# Editing a minibinder against a DUF1573 domain-containing protein from Bacteroidota

Target: MINIVPGNNVDLSELPQIAFADTAFNFGRIAEGEKVKHTFEFTNNGNAPLLISRVEPSCGCTIAKDWSTAPYQPGESGVITIEFDSDKRPGHQKKTIDIITNAVPAVRRVYLEGDVAGPQTEH

Starting minibinder: GSEEEERLISKIISEFLSKAKELLEEAKKEGDEEAKEKAFEYMLSEAALRANQIAKNEGDAYLFQRLTVEIISAIYDFFKNN

The two are predicted to dock like this:
């Protein structure tokens, strides 16, 4: 094990925290070609400015909108809107989105999940 | 200035990538994907802590934002590509 010496002891009173209202959205069953849109709401319930550095969907069929790289002050809330395009993606789908921040741990994950009925598989 | 900020950012990124490379090589020697994921999460959290520390000490919101975005992106891309 390589021992990475951490910085000074972490003082949680000096860190941001990101708290999501929900981390999963089940879009049920949709027809192939429909777009799923869900807005994940979060709050900085920490004590320092929260910054979202990256919102990374697991595939190119998914995009993130309405989020900002500007800091959220303690107590401020924001949103990350995820849109999944189901074109050419029949079957069960689970789309994971990594949300990377200056909170600790830095990675938070949310996801969309559901079933896509393709034209060729409706029968 | 700006040149001093660029040099600082580059130095910090180089330090973090050097450590990330070391941890990734260790995980690969053990053939352990869980160790790789733990190294990834550890390096991202350390980058976040460093950015918070610099913001506290410098009081420079622009530097804080740049460090957070650039270091985290570099680490994320490194682990995704290796």
């Amino acid at each position: 094990m390589i021992n990475i010496v951490p910085g000074n002891n972490v003082d949680l009173s000096e860190l941001p925290q990101i708290a999501f209202a929900d981390t999963a959205f089940n879009f049920g069953r949709i027809a192939e070609g429909e777009k799923v849109k869900h807005t994940f709401e979060f709050t900085n319930n920490g004590n320092a400015p929260l910054l979202i550095s990256r919102v990374e969907p697991s595939c190119g069929c998914t995009i993130a909108k309405d989020w900002s790289t500007a800091p959220y002050q303690p107590g401020e809330s924001g949103v990350i809107t995820i849109e999944f395009d189901s074109d050419k993606r029949p079957g069960h789908q689970k789309k994971t989105i990594d949300i990377i921040t200056n909170a600790v741990p830095a990675v938070r994950r949310v996801y969309l999940e559901g079933d896509v009925a393709g034209p060729q598989t409706e029968h | 200035g700006s040149e001093e900020e660029e040099r600082l950012i580059s130095k910090i990124i180089s330090e973090f990538l050097s450590k990330a490379k070391e941890l990734l090589e260790e995980a690969k020697k053990e053939g352990d994907e869980e160790a790789k994921e733990k190294a990834f999460e550890y390096m991202l959290s350390e980058a976040a802590l460093r950015a918070n520390q610099i913001a506290k000490n410098e009081g420079d919101a622009y530097l804080f934002q740049r460090l957070t975005v650039e270091i985290i992106s570099a680490i994320y891309d490194f682990f995704k590509n290796n």

The structures and changes in binding you will meet here were all computed, not measured.

## Glutamate 22 to aspartate, glutamate 37 to lysine, lysine 56 to leucine, isoleucine 72 to valine

Our first candidate was predicted to bind worse, and it had no reliable pose. In the parent sequence, binder Glu37 and Lys56 on helix 2 had formed salt bridges with target Arg109 and Glu14, respectively. Reversing one charge and removing the other plausibly hurt, as might shortening binder Ile72 against target Ser53 and Ile100.

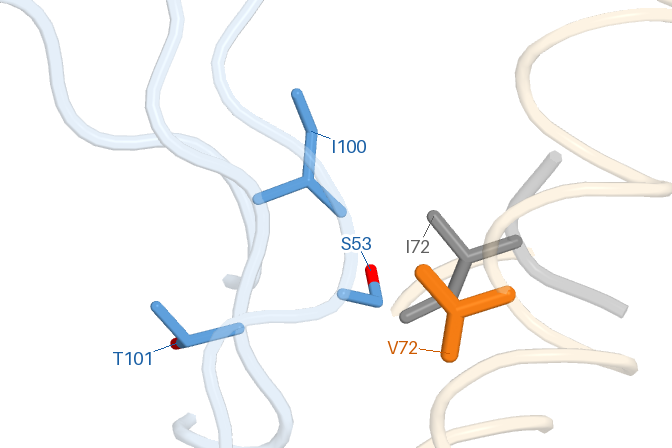
Isoleucine 72 to valine near target Ser53, Ile100 and Thr101, with the old side chain gray, the new one orange and target residues blue. Here and below, any dashes link polar atoms that lie close in one sampled model; only those that persist from model to model count as bonds in the text.

## Glutamine 65 to glycine

Predicted binding after this edit was about unchanged. On helix 3, binder Gln65 had packed against target Leu51 and hydrogen-bonded to Thr69, whereas glycine only grazed Leu51. Those bonds were apparently dispensable, but we kept the parent sequence.

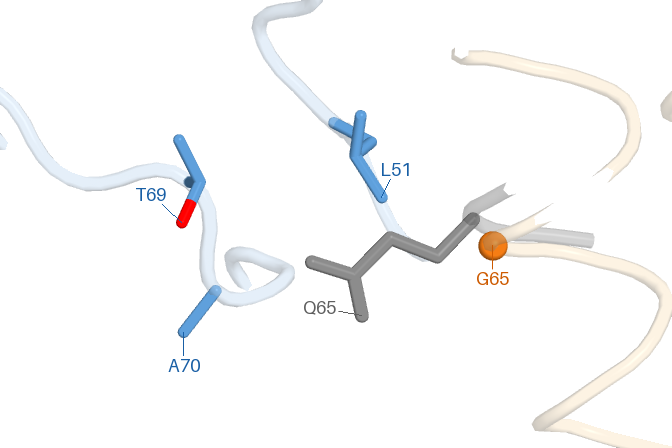
Glutamine 65 to glycine near target Leu51, Thr69 and Ala70.

## Glutamate 37 to lysine, leucine 49 to methionine, threonine 68 to isoleucine, tyrosine 76 to alanine

Here the prediction was an impaired binder, with no dependable placement. Besides reversing a charge, the edits removed the ring of binder Tyr76 from target Arg54, Glu56 and Ile100. They also altered binder Leu49, which had met hydrophobic target Val10, Leu15 and Val104. We could not apportion blame.

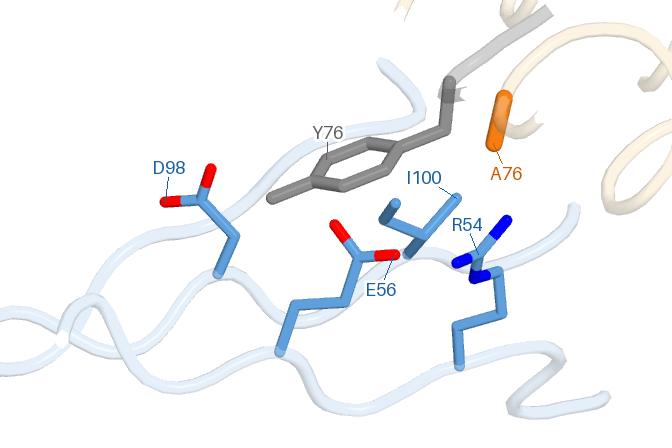
Tyrosine 76 to alanine near target Arg54, Glu56, Asp98 and Ile100.

## Lysine 19 to leucine

The thing to know about this edit is that it left predicted binding much as it was. Binder Lys19, on helix 1, had rested against target Ile4, while leucine found no lasting partner. That contact seemed to matter little, and the parent sequence stayed.

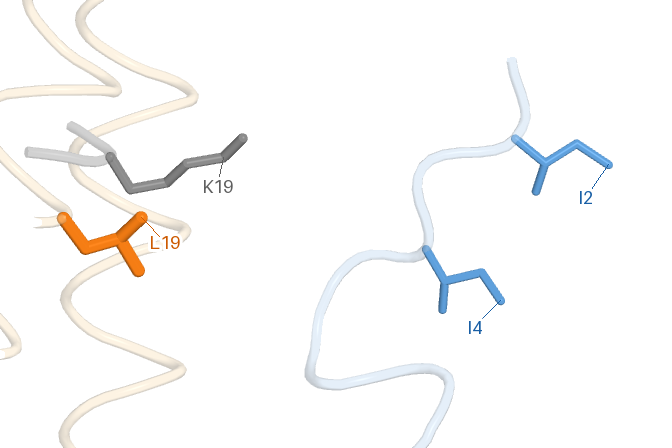
Lysine 19 to leucine near target Ile2 and Ile4.

## Glutamate 37 to arginine, alanine 48 to glycine, tyrosine 76 to arginine, aspartate 77 to phenylalanine

This interface was predicted to be far worse than that of the parent sequence, and the pose was uncertain. Binder Glu37 and Asp77 had paired with target Arg109 and Arg54, respectively. Trading those acids away while adding arginines may have replaced attraction with repulsion, and glycine can destabilize a helix.

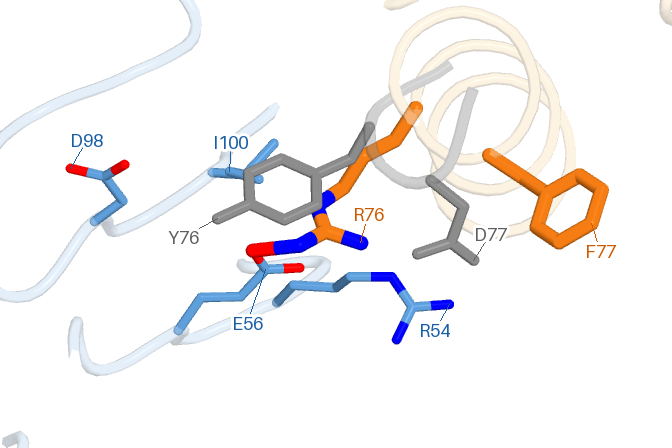
Tyrosine 76 to arginine and aspartate 77 to phenylalanine near target Arg54, Glu56, Asp98 and Ile100.

## Glutamate 37 to tryptophan, methionine 43 to isoleucine, alanine 48 to threonine, threonine 68 to asparagine

The computed verdict on these edits was detrimental, with no trustworthy pose. Binder Ala48 and Thr68 had both fitted against target Asn102, so reshaping them may have disturbed that fit. The acid facing target Arg109 was also gone.

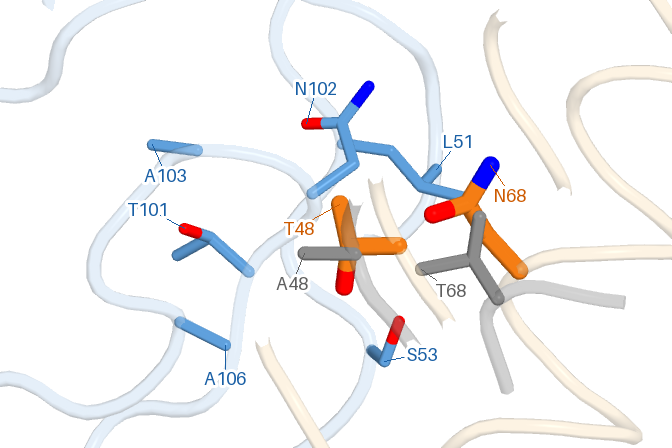
Threonine 68 to asparagine and alanine 48 to threonine near target Leu51, Ser53, Asn102 and Ala106.

## Leucine 44 to phenylalanine

Predicted binding after this edit was reduced. Binder Leu44, on helix 2, had only brushed target Ile100, Ala106 and Val107. Perhaps the rigid ring needed more room than was available, but without a reliable pose that remained a guess.

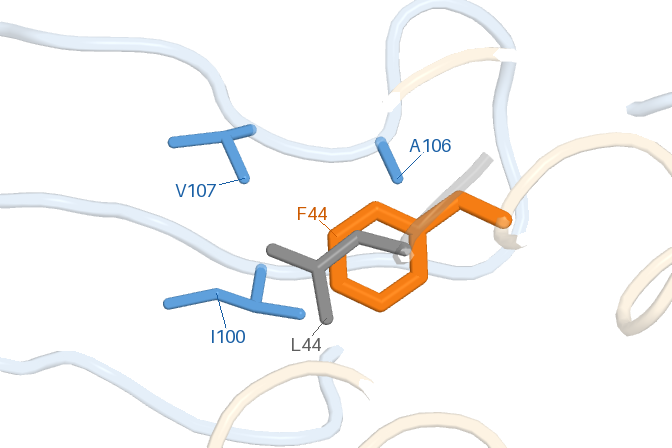
Leucine 44 to phenylalanine near target Ile100, Ala106 and Val107.

## Glutamate 26 to alanine, tyrosine 42 to asparagine, phenylalanine 64 to tyrosine, aspartate 77 to serine

This candidate was modelled as a poorer binder. Its Tyr64 gained hydrogen bonds to target Asn102 and the Pro49 backbone. However, the other edits lost packing on target Ile2, a bond to the Ile4 backbone and the Arg54 salt bridge. Together, those losses may have outweighed the gain.

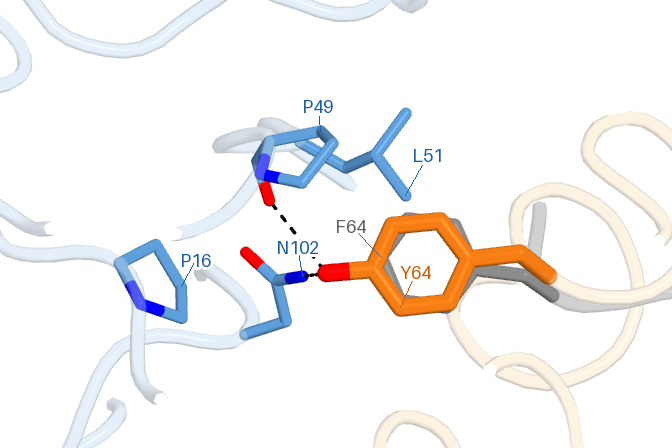
Phenylalanine 64 to tyrosine near target Pro16, Pro49, Leu51 and Asn102.

## Serine 45 to asparagine

What matters about this edit is that it strengthened the predicted interaction. On helix 2, binder Ser45 had hydrogen-bonded to the backbone of target Ala106. The larger asparagine kept that bond and also packed against target Val104, probably fitting the loop more fully. Although binder Tyr76 lost its bond to target Asp98, this became the parent sequence.

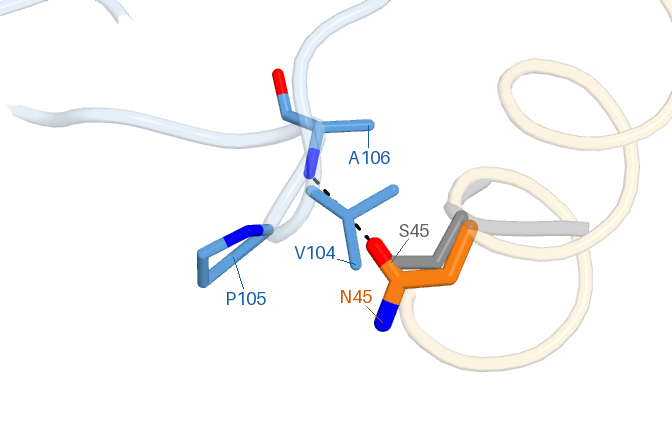
Serine 45 to asparagine near target Val104, Pro105 and Ala106.

## Glutamate 41 to tryptophan, alanine 48 to phenylalanine, lysine 56 to proline, aspartate 77 to tyrosine

The modelled interface was far worse than before, and no convincing pose emerged. These edits removed partners for target Arg109, Glu14 and Arg54, put a bulky ring where alanine had met target Asn102, and introduced a helix-breaking proline. Any of that could have contributed.

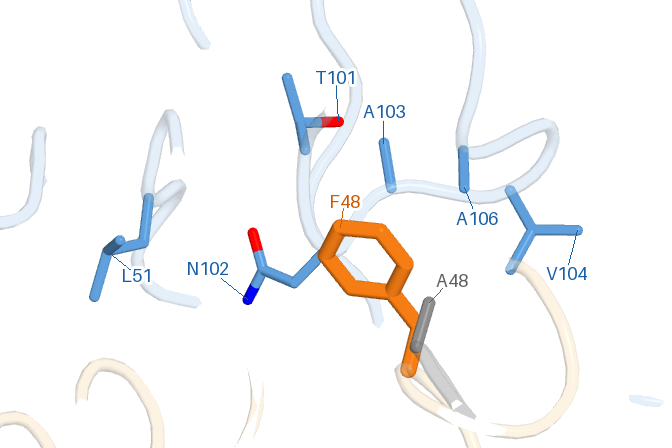
Alanine 48 to phenylalanine, laid onto the earlier design's pose, near target Leu51, Asn102, Val104 and Ala106.

## Lysine 19 to glutamate, arginine 50 to valine, isoleucine 72 to leucine, tyrosine 76 to phenylalanine

The computed verdict on this combination was beneficial. Binder Val50 reached target Pro6, where arginine had made no lasting contact. Binder Leu72 retained target Ser53 and Ile100 and added Thr101 and Asn102. Binder Phe76 preserved the ring's packing, while Glu19 had no stable partner. Broader packing was a plausible explanation, though no edit was isolated. We carried all four forward.

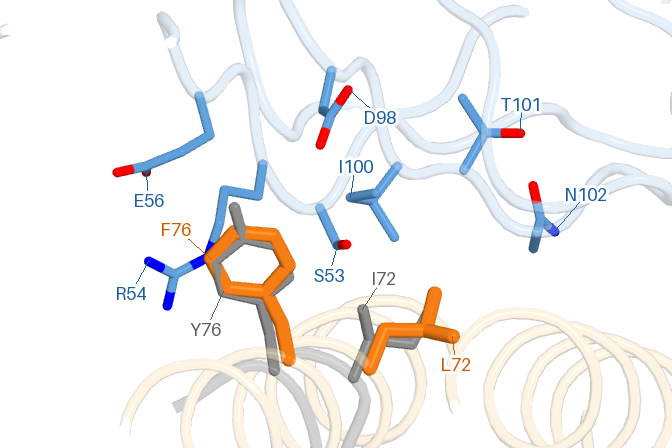
Tyrosine 76 to phenylalanine and isoleucine 72 to leucine near target Ser53, Arg54, Glu56, Ile100 and Asn102.

## Phenylalanine 40 to methionine, alanine 48 to arginine, lysine 56 to arginine, phenylalanine 64 to lysine

Predicted binding fell after these edits. Binder Arg56, although still positive, lost the salt bridge to target Glu14, and binder Lys64 gave up the ring's packing on target Pro49 and Leu51. Binder Arg48 reached target Leu15, but Asn45 lost its hold on the target's loop, suggesting that the bulk had shifted helix 2.

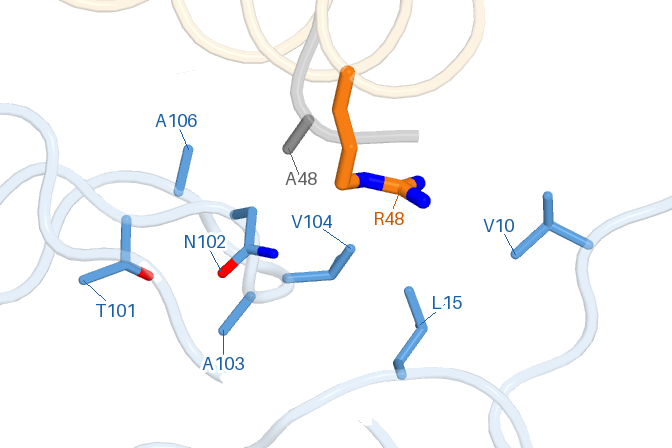
Alanine 48 to arginine near target Val10, Leu15, Asn102 and Val104.

## Glutamate 46 to asparagine

This candidate was predicted to be an equivalent binder. On helix 2, Asn46 packed against target Pro6, which glutamate had only skimmed, and binder Leu49 reached it too. The extra contact brought no evident benefit, so we kept glutamate.

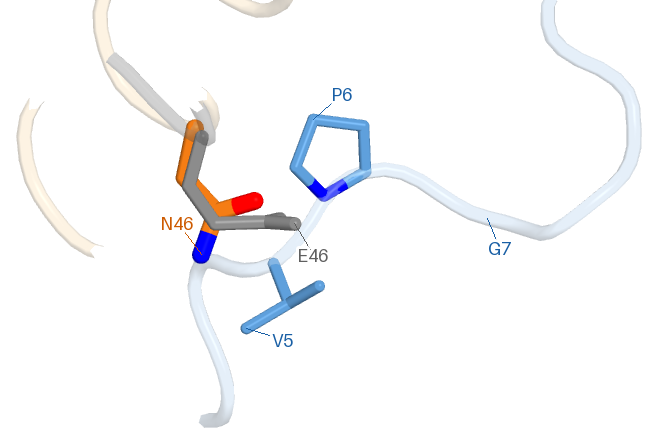
Glutamate 46 to asparagine near target Val5, Pro6 and Gly7.

## Asparagine 52 to alanine

The point about this edit is that it greatly weakened the predicted interaction. Binder Asn52, on helix 2, had packed against target Leu15 and hydrogen-bonded to both the backbone and side chain of target Asn102. Alanine, lacking the amide, merely grazed Leu15. Because the edit came alone, it pointed to Asn52 as an anchor.

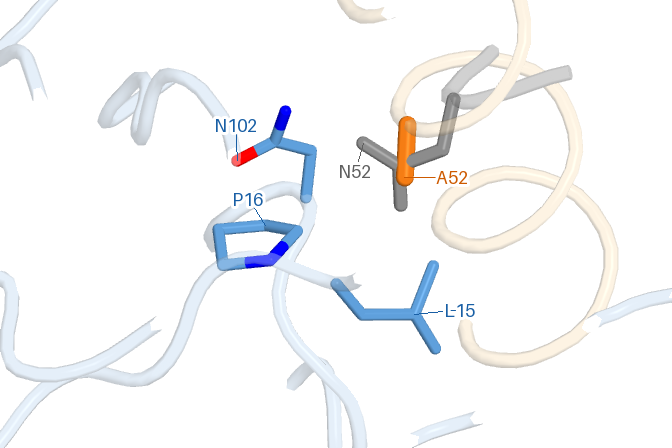
Asparagine 52 to alanine near target Leu15, Pro16 and Asn102.

## Asparagine 52 to serine, phenylalanine 64 to tryptophan, glutamine 65 to aspartate, threonine 68 to serine

This interface was computed to be much worse than that of the parent sequence. Binder Ser52 kept the backbone bond to target Asn102 but lost the side-chain bond and the packing on Leu15, echoing the alanine result. The other edits may have contributed, since they gave up target Pro49 and Thr69 and loosened contact with Leu51.

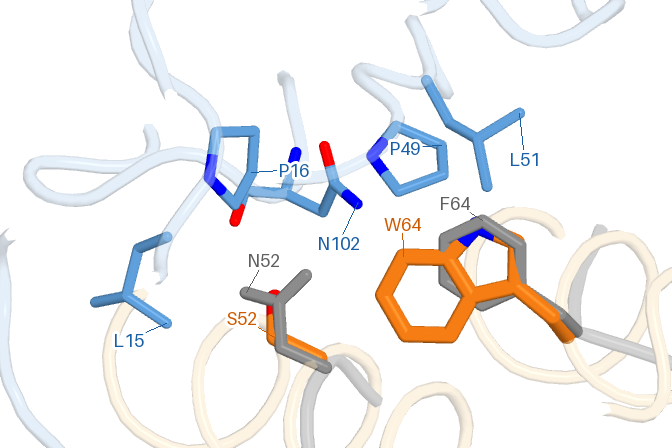
Asparagine 52 to serine and phenylalanine 64 to tryptophan near target Leu15, Pro49, Leu51 and Asn102.

## Serine 73 to asparagine

The predicted verdict on this edit was beneficial. On helix 3, binder Ser73 had scarcely reached target Ser53 and Arg54. Asparagine packed against Ser53 and hydrogen-bonded to its backbone and to Arg54, so its longer reach probably closed a polar gap. We kept it.

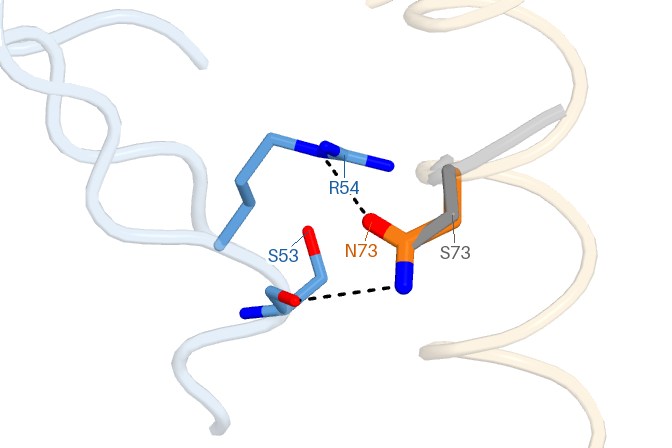
Serine 73 to asparagine near target Ser53 and Arg54.

## What this target wants from a binder

That candidate was the best overall, predicted to bind far better than the start, with a confidently modelled interface. It carried Glu19, Asn45, Val50, Leu72, Asn73 and Phe76.

Final minibinder: GSEEEERLISKIISEFLSEAKELLEEAKKEGDEEAKEKAFEYMLNEAALVANQIAKNEGDAYLFQRLTVEILNAIFDFFKNN

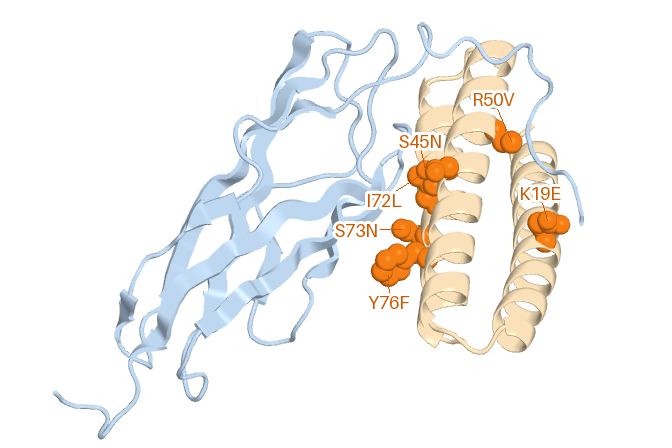
The final complex, with the target pale blue, the binder pale orange and side chains that differ from the start as orange spheres.

So what did the predictions favor? Most clearly, they favored asparagines at binder positions 45, 52 and 73, each combining packing with hydrogen bonds to the target's backbone, at Ala106, Asn102 and Ser53 respectively.

The remaining evidence came largely from combined edits. It favored hydrophobic binder side chains: Leu49 against target Val10, Leu15 and Val104, Phe64 against target Pro49 and Leu51, Leu72 against target Ser53 and Asn102, and Phe76 against target Ile100. It also favored matched charges, with binder Glu37 and Glu41 facing target Arg109, binder Asp77 facing target Arg54, and binder Lys56 facing target Glu14.

The predictions argued against shortening binder Asn52 or putting phenylalanine at position 44, and, less directly, against enlarging Ala48 or breaking those charge pairs.